# A minibinder against a flowering-plant glutathione S-transferase

The binder covers a surface of this Mesangiospermae glutathione S-transferase that runs from loops near the N-terminus, along a central helix rich in basic side chains, to the C-terminal end of the chain. The binder is a 67-residue miniprotein that faces this surface with an N-terminal loop and two helices.

Target sequence: MKDKEVILLDCEPSMFGMRLRVALAEKAVEYEYREEDLNSKSALLLQTNPVHKKIPVLIHNGKAVCESLVALEYIDETWKGNPPLMPSDPYQRAHARFWADYIDKQIHGSGRRLWLLKGKELEGAKAEFMGHLKLFEEELGDKLYFAGESSLGFLDVALIPFYSWFYAYEKCSGMRIEDECPKLIAWAKRCMEKESVAKSLGDPLRVYEYCLKLRKKYGVE

Starting binder: GSWMSDDDEAVLRALGAVYRSRLSDDRKARLAAILAEELDEMDIFGSVSPRALARTLNHIREALRRQ

Folding the sequences together gives this model.
Amino acid sequence: MKDKEVILLDCEPSMFGMRLRVALAEKAVEYEYREEDLNSKSALLLQTNPVHKKIPVLIHNGKAVCESLVALEYIDETWKGNPPLMPSDPYQRAHARFWADYIDKQIHGSGRRLWLLKGKELEGAKAEFMGHLKLFEEELGDKLYFAGESSLGFLDVALIPFYSWFYAYEKCSGMRIEDECPKLIAWAKRCMEKESVAKSLGDPLRVYEYCLKLRKKYGVE
Amino acid sequence: GSWMSDDDEAVLRALGAVYRSRLSDDRKARLAAILAEELDEMDIFGSVSPRALARTLNHIREALRRQ
Repeated sequence: MKDKEVILLDCEPSMFGMRLRVALAEKAVEYEYREEDLNSKSALLLQTNPVHKKIPVLIHNGKAVCESLVALEYIDETWKGNPPLMPSDPYQRAHARFWADYIDKQIHGSGRRLWLLKGKELEGAKAEFMGHLKLFEEELGDKLYFAGESSLGFLDVALIPFYSWFYAYEKCSGMRIEDECPKLIAWAKRCMEKESVAKSLGDPLRVYEYCLKLRKKYGVE
Repeated sequence: GSWMSDDDEAVLRALGAVYRSRLSDDRKARLAAILAEELDEMDIFGSVSPRALARTLNHIREALRRQ
């Protein structure tokens, strides 16, 4: 009954939608995927997320859960598969939430500036983005995953979708992420060995094509 | 987090207009940074005050008109 009706309103290149795809795959939850055209948003999207009118939206038995990090916790609590995404210890949960919040507040915006800005502003954005990634490389340390040694956790699921955008970031900015963050790249490749991740992330080349299409559409190329 | 609201699109179109303008490179860079910050604020808060967004877009329109 937990997975009787599960619908995901999503957009293929969205790193936030990819979070939910990975989580649902990790929990072996069957769901109906619905690709939204953000230039012509569906009535269902407008009904289920009237406040922000954004994807992703998880609809479970007719009830909408909006915002990807909120939905990740909902998925983890609703389908208590083994292993869980969140640790049981309250401090470790707070720690994971801190870093996931940091992704949304710092990684996403600084990554976006890599394909929107030019000249000295782009050089500043490259330095800022790399600085954020180095913090995650330090947080990873010698662990196989942010959650530890054996499986994906909440923070891993929150971050791994951004790997699908790294090619676009590098092509637009000229930066080389692996040169500065080799442990983080090794981590991303380990995550990609899991079927749940590999089938859920966007294809880097398709993500780059989408990025170029947006840059042309808005005249920022 | 989420992606590509109508407000996001308005900011991106303003950025394109800045890049197409005859403004100096330094002024283009400053206005582009302001618009990028607006996108970040919309991500952080989910949605921003329509008044705050309108002020930013009006600032850009004024800068473009004075050239």

Every structure and every effect on binding described here comes from computation rather than measurement. Each step modifies the best design so far and is compared with it.

## Helix 1 and the N-terminal loop

The first step, R13->E with M42->R, is predicted to be neutral. Binder R13 rests on target Y218, close to the like charge of target K217. Glutamate removes that repulsion but only grazes Y218, so the effects may cancel. Position 42 makes no lasting target contact in either form, and neither substitution is kept.

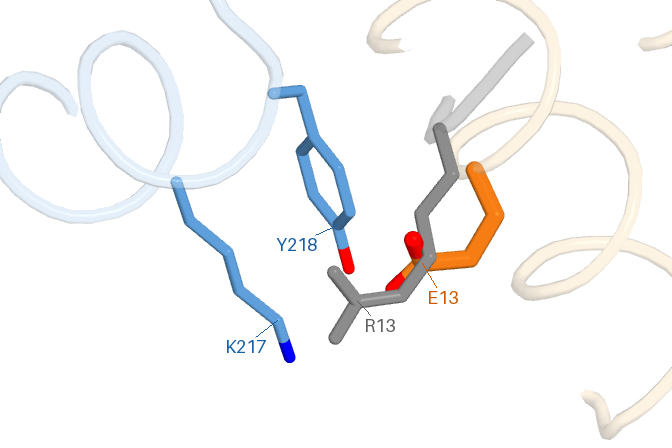
R13->E beside target K217 and Y218, with the old side chain in gray, the new one in orange and target residues in blue. Throughout, dashed lines are the polar contacts of just the one model drawn; a bond that most other predictions lack is treated as absent in the text.

Changing the loop with G1->M, S2->G and W3->I is predicted to be tolerated, without gain. Methionine trades a backbone hydrogen bond to target D104 for packing on target F16, while G2 gives up target K54 and bonds to target Y210. Isoleucine lies against target C11, L38 and I55, where tryptophan makes only glancing contacts. The starting design stands.

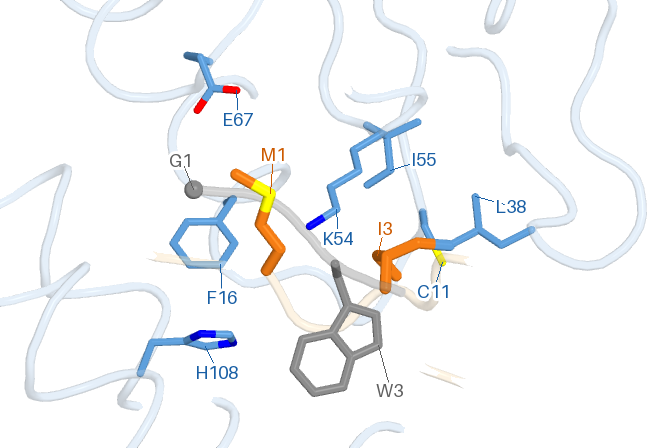
W3->I and G1->M among target C11, F16, L38 and I55.

On their own, S2->G and W3->I are also computed to be neutral. I3 touches target S14 and forms a main-chain hydrogen bond with target I55. Losses nearby may offset this, since binder G1 releases target D104 and binder M4 leaves target L38 and Y218. The pair is set aside.

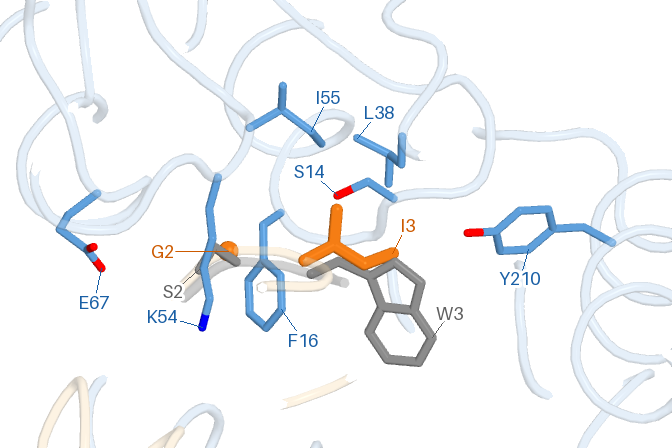
W3->I and S2->G near target S14, F16, K54 and I55.

Pairing S2->G with E9->D is predicted to be beneficial. The shorter aspartate keeps the salt bridge to target K217 and the packing on target Y218, and adds a hydrogen bond to that tyrosine. Glycine loosens the contact with target K54 but may give the loop more freedom to settle. Neither substitution is tested alone, and both carry forward.

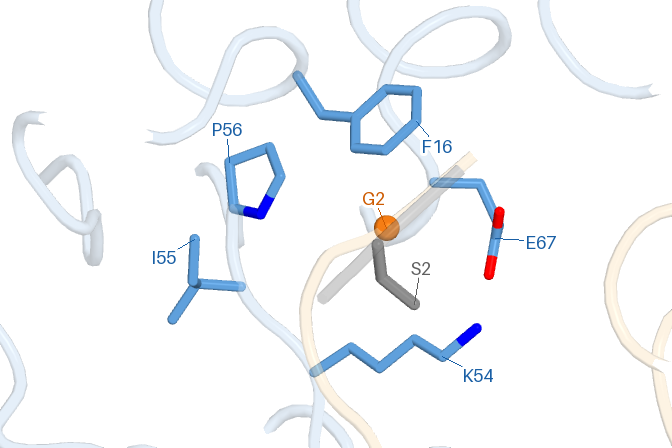
S2->G beside target F16, K54, I55, P56 and E67.

W3->K with D9->N is predicted to be severely damaging. In the best design so far, W3 now fills a largely nonpolar target pocket that includes M15, F16, L38, I55, W165 and Y210. Lysine would bring a charge there, and asparagine cannot form the salt bridge to target K217. The variant cannot be placed reliably on the target, so these explanations are inferences from the old contacts. It is discarded.

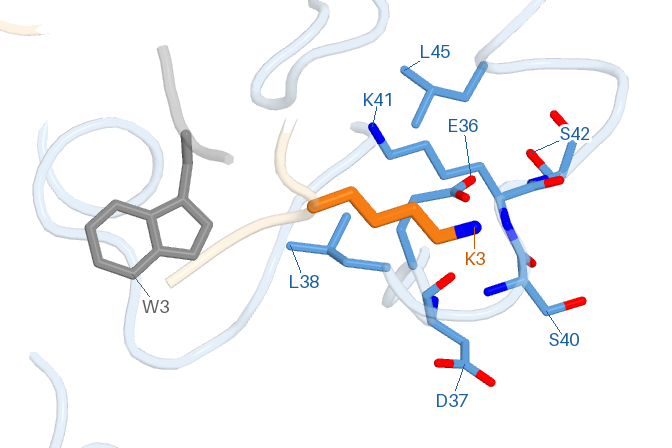
W3->K, with the variant laid onto the earlier design's pose, near target E36, D37, L38 and K41.

## Both helices and the target's central helix

The combination M4->G, R20->Q and A33->R is computed to be favorable. G4 sheds methionine's packing but retains the backbone hydrogen bond to target K41. Q20 turns a marginal contact into a hydrogen bond with the backbone of target G219, and R33 is long enough to form a salt bridge with target E121. Binder D8 also pairs with target R112, although a few contacts lapse elsewhere, including W3's hydrogen bond to target Y210. All three substitutions are kept.

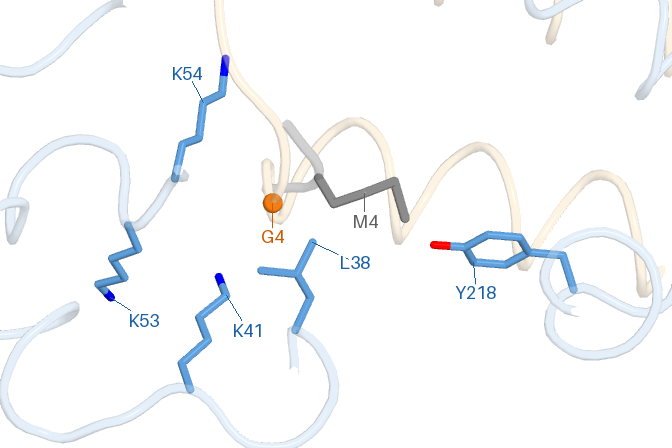
M4->G with target L38, K41, K53, K54 and Y218.

With L39->Y and D43->W, the design is expected to be a much weaker binder. Tyrosine packs against target R112, which leucine only brushes. Tryptophan, however, exchanges D43's salt bridge to R112 and its hydrogen bond to target G109 for contact with target K54. Binder D8 loses its bridge too, and leaving R112 without these acidic partners is a plausible cause. L39 and D43 stay.

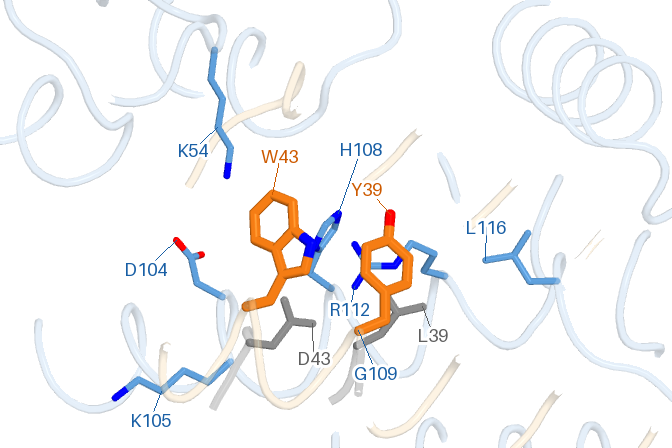
D43->W and L39->Y near target K54, H108, G109 and R112.

R13->H together with A36->V is predicted to be advantageous. Histidine preserves the packing on target Y218 without holding a full positive charge beside target K217. Valine extends alanine's contact with target L117 to target R113, probably filling the space between the helices more closely. Either could account for the gain, and both enter the best design so far.

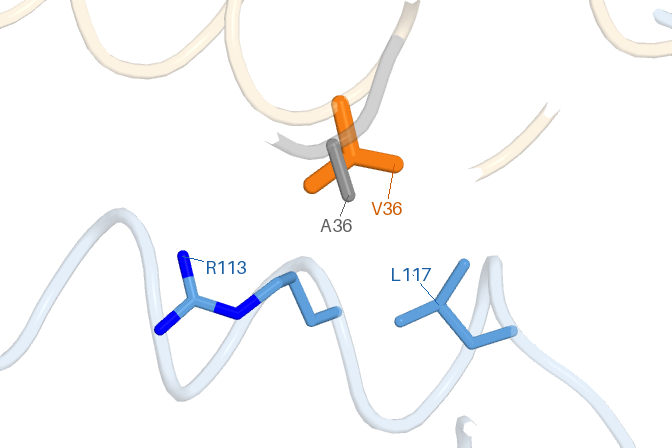
A36->V against target R113 and L117.

The next step combines D9->E, L15->K and A32->R, and is computed to be strongly unfavorable. No dependable bound arrangement emerges, so only the old contacts offer clues. L15 lies on target L116 and V220, a nonpolar patch ill suited to lysine, while A32 skims target L117. Glutamate at position 9 may forfeit the hydrogen bond to target Y218, though the starting design accommodates it. None is retained.

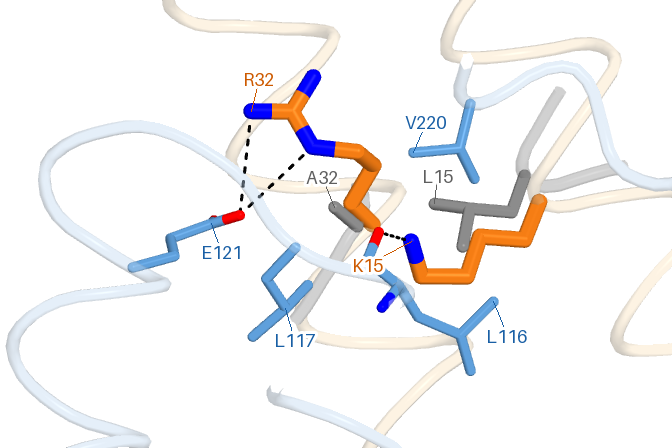
L15->K and A32->R with target L116, L117, E121 and V220.

## The loop pocket and the patch around target L116

W3->E, A29->N and D43->W are together predicted to be deleterious. Glutamate keeps the main-chain bond to target I55 but reaches much less of the pocket, and N29 loosens the contact with target E121. W43 now meets target F16, H108 and the backbone of D104, again at the expense of the salt bridge to target R112. The lost packing and charge pairing may both matter, and the variant is dropped.

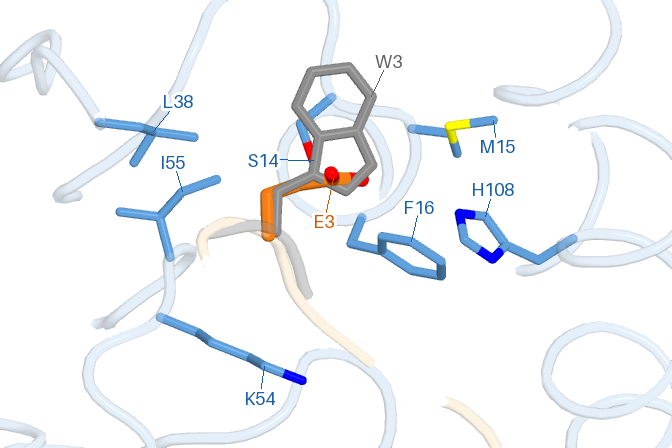
W3->E among target S14, M15, F16, L38 and I55.

A weaker binder is expected from Y19->I with V36->Q. Y19 donates a hydrogen bond to the backbone of target L116 and lies across target K118 and V220. Isoleucine, shorter and without a hydroxyl, keeps only V220. Q36 touches the same residues as valine, but binder L15 loses target V220 and binder R33 loses its salt bridge. Y19 and V36 remain.

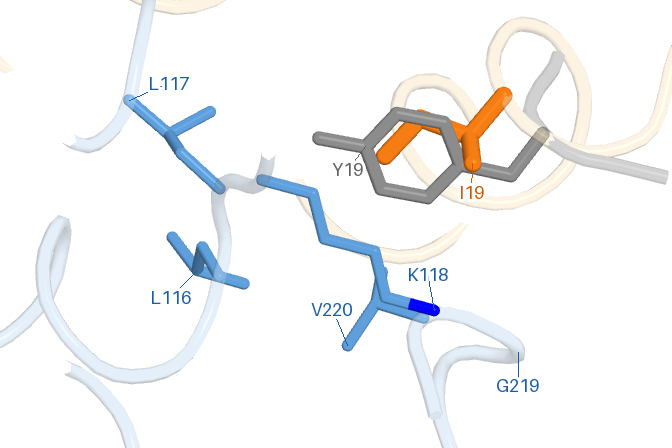
Y19->I beside target L116, K118 and V220.

Introducing L12->K and Q20->F is predicted to be highly deleterious. Lysine still touches target L116 and Y218, as leucine does, but brings its charge close to target R112. Phenylalanine rests on target G219 and cannot supply glutamine's hydrogen bond. Repulsion and the missing bond probably both contribute, and neither substitution is adopted.

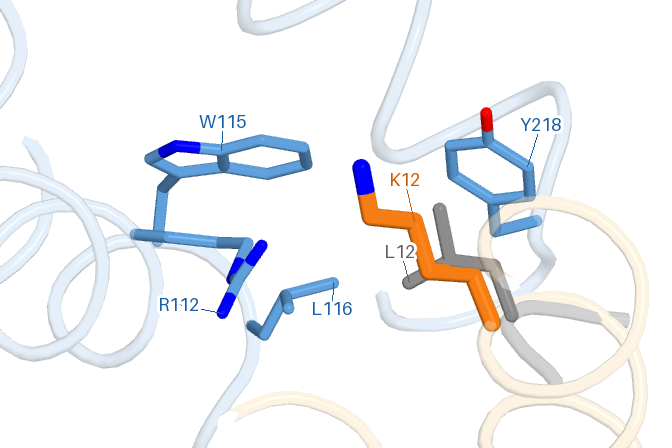
L12->K with target R112, W115, L116 and Y218.

W3->I with S49->D is computed to be unfavorable. Isoleucine holds the main-chain bond and part of the pocket, but falls short of target P13, M15, W165 and Y210. Position 49 has no stable target contact before or after. The earlier steps containing W3->I may have been neutral because they were compared with a design whose tryptophan was only loosely seated. The best design so far is unchanged.

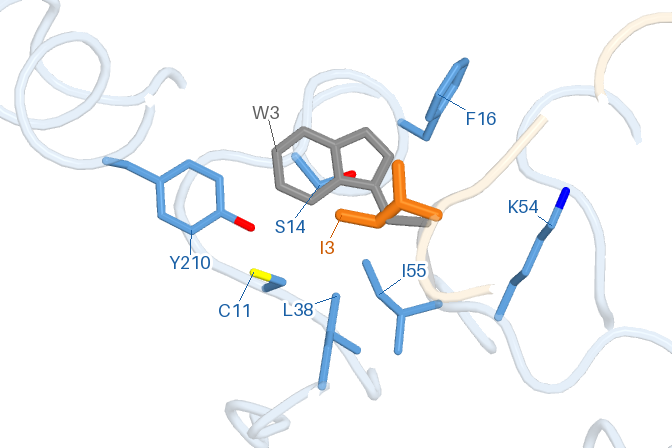
W3->I among target C11, S14, F16, L38, I55 and Y210.

## Around target K105, R112 and K217

D8->E with I44->R is predicted to be beneficial. E8 maintains the salt bridge to target R112, while R44 makes only slight contact with target K105, where isoleucine packs. The longer acid may reach its partner more comfortably, but the contacts do not explain the gain. Both substitutions carry forward.

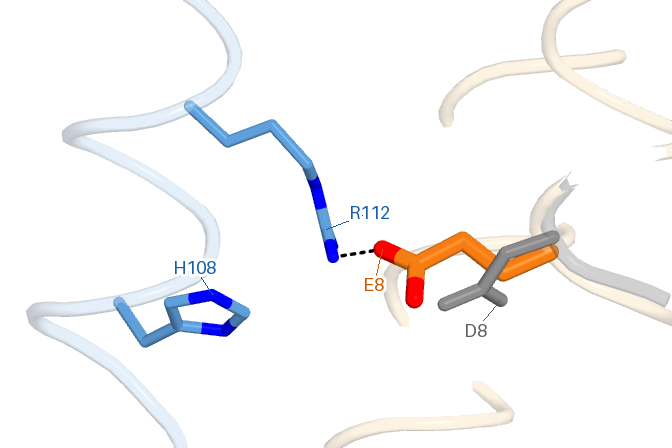
D8->E beside target H108 and R112.

The aromatic pair H13->F and R44->W is predicted to be neutral. F13 adds target K217 to the packing on target Y218, and W44 lies against target K105 and bonds to its backbone. Binder E8 and D9 both lose their salt bridges, however, which may cancel these additions. The pair is not kept.

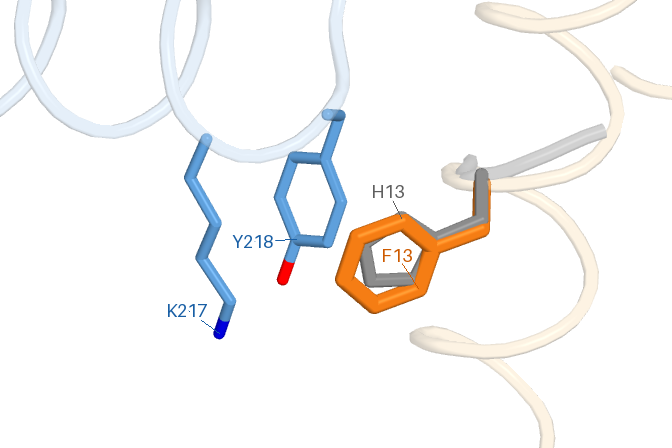
H13->F against target K217 and Y218.

W3->K with R44->Q is expected to give a weaker binder. Lysine keeps the main-chain bond to target I55 and adds a hydrogen bond to target Y210, but loses much of the pocket wall, including target F16 and W165. Q44, like arginine, scarcely reaches target K105. The milder result than with W3->K and D9->N suggests that losing D9 mattered there, although the backgrounds differ. Neither substitution is retained.

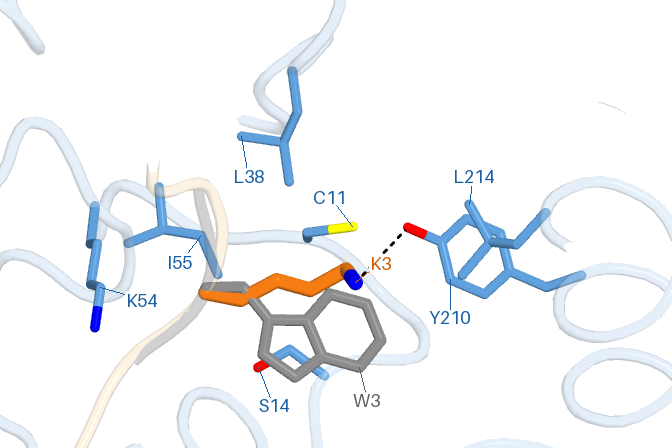
W3->K near target C11, S14, L38, I55 and Y210.

## The whole interface

The best design overall comes from the D8->E and I44->R step, and also carries S2->G, M4->G, E9->D, R13->H, R20->Q, A33->R and A36->V. It is expected to be a much stronger binder than the starting design, and its interface is modelled with confidence.

Final binder: GGWGSDDEDAVLHALGAVYQSRLSDDRKARLARILVEELDEMDRFGSVSPRALARTLNHIREALRRQ

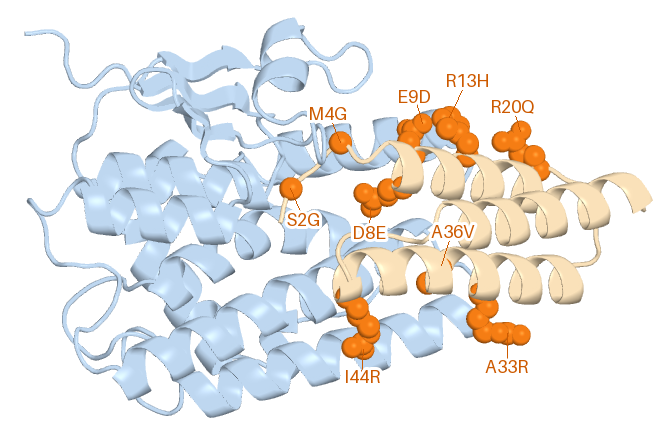
The final complex, with the target in pale blue, the binder in pale orange and side chains that differ from the start as orange spheres.

Because substitutions come in groups, the preferences at single positions are inferred. In the binder's loop, the predictions favor tryptophan at position 3, flanked by glycines, filling the nonpolar pocket and pairing its backbone with target I55. On helix 1, they favor leucines at 12 and 15 against target L116, and a short acid at 9 for target K217 and Y218, with histidine nearby at 13. Hydrogen-bond donors at 19 and 20, tyrosine and glutamine, suit the target backbone at L116 and G219.

Along the target's central helix, the predictions favor complementary charge: acids at binder positions 8, 40 and 43 for target R112 and R113, and arginine at 33 for target E121, with a compact nonpolar side chain at 36. They disfavor designs that put a smaller or charged residue in place of a seated W3, bring lysine to position 12 or 15, or give up the hydroxyl of Y19 or the negative charge of D9 or D43.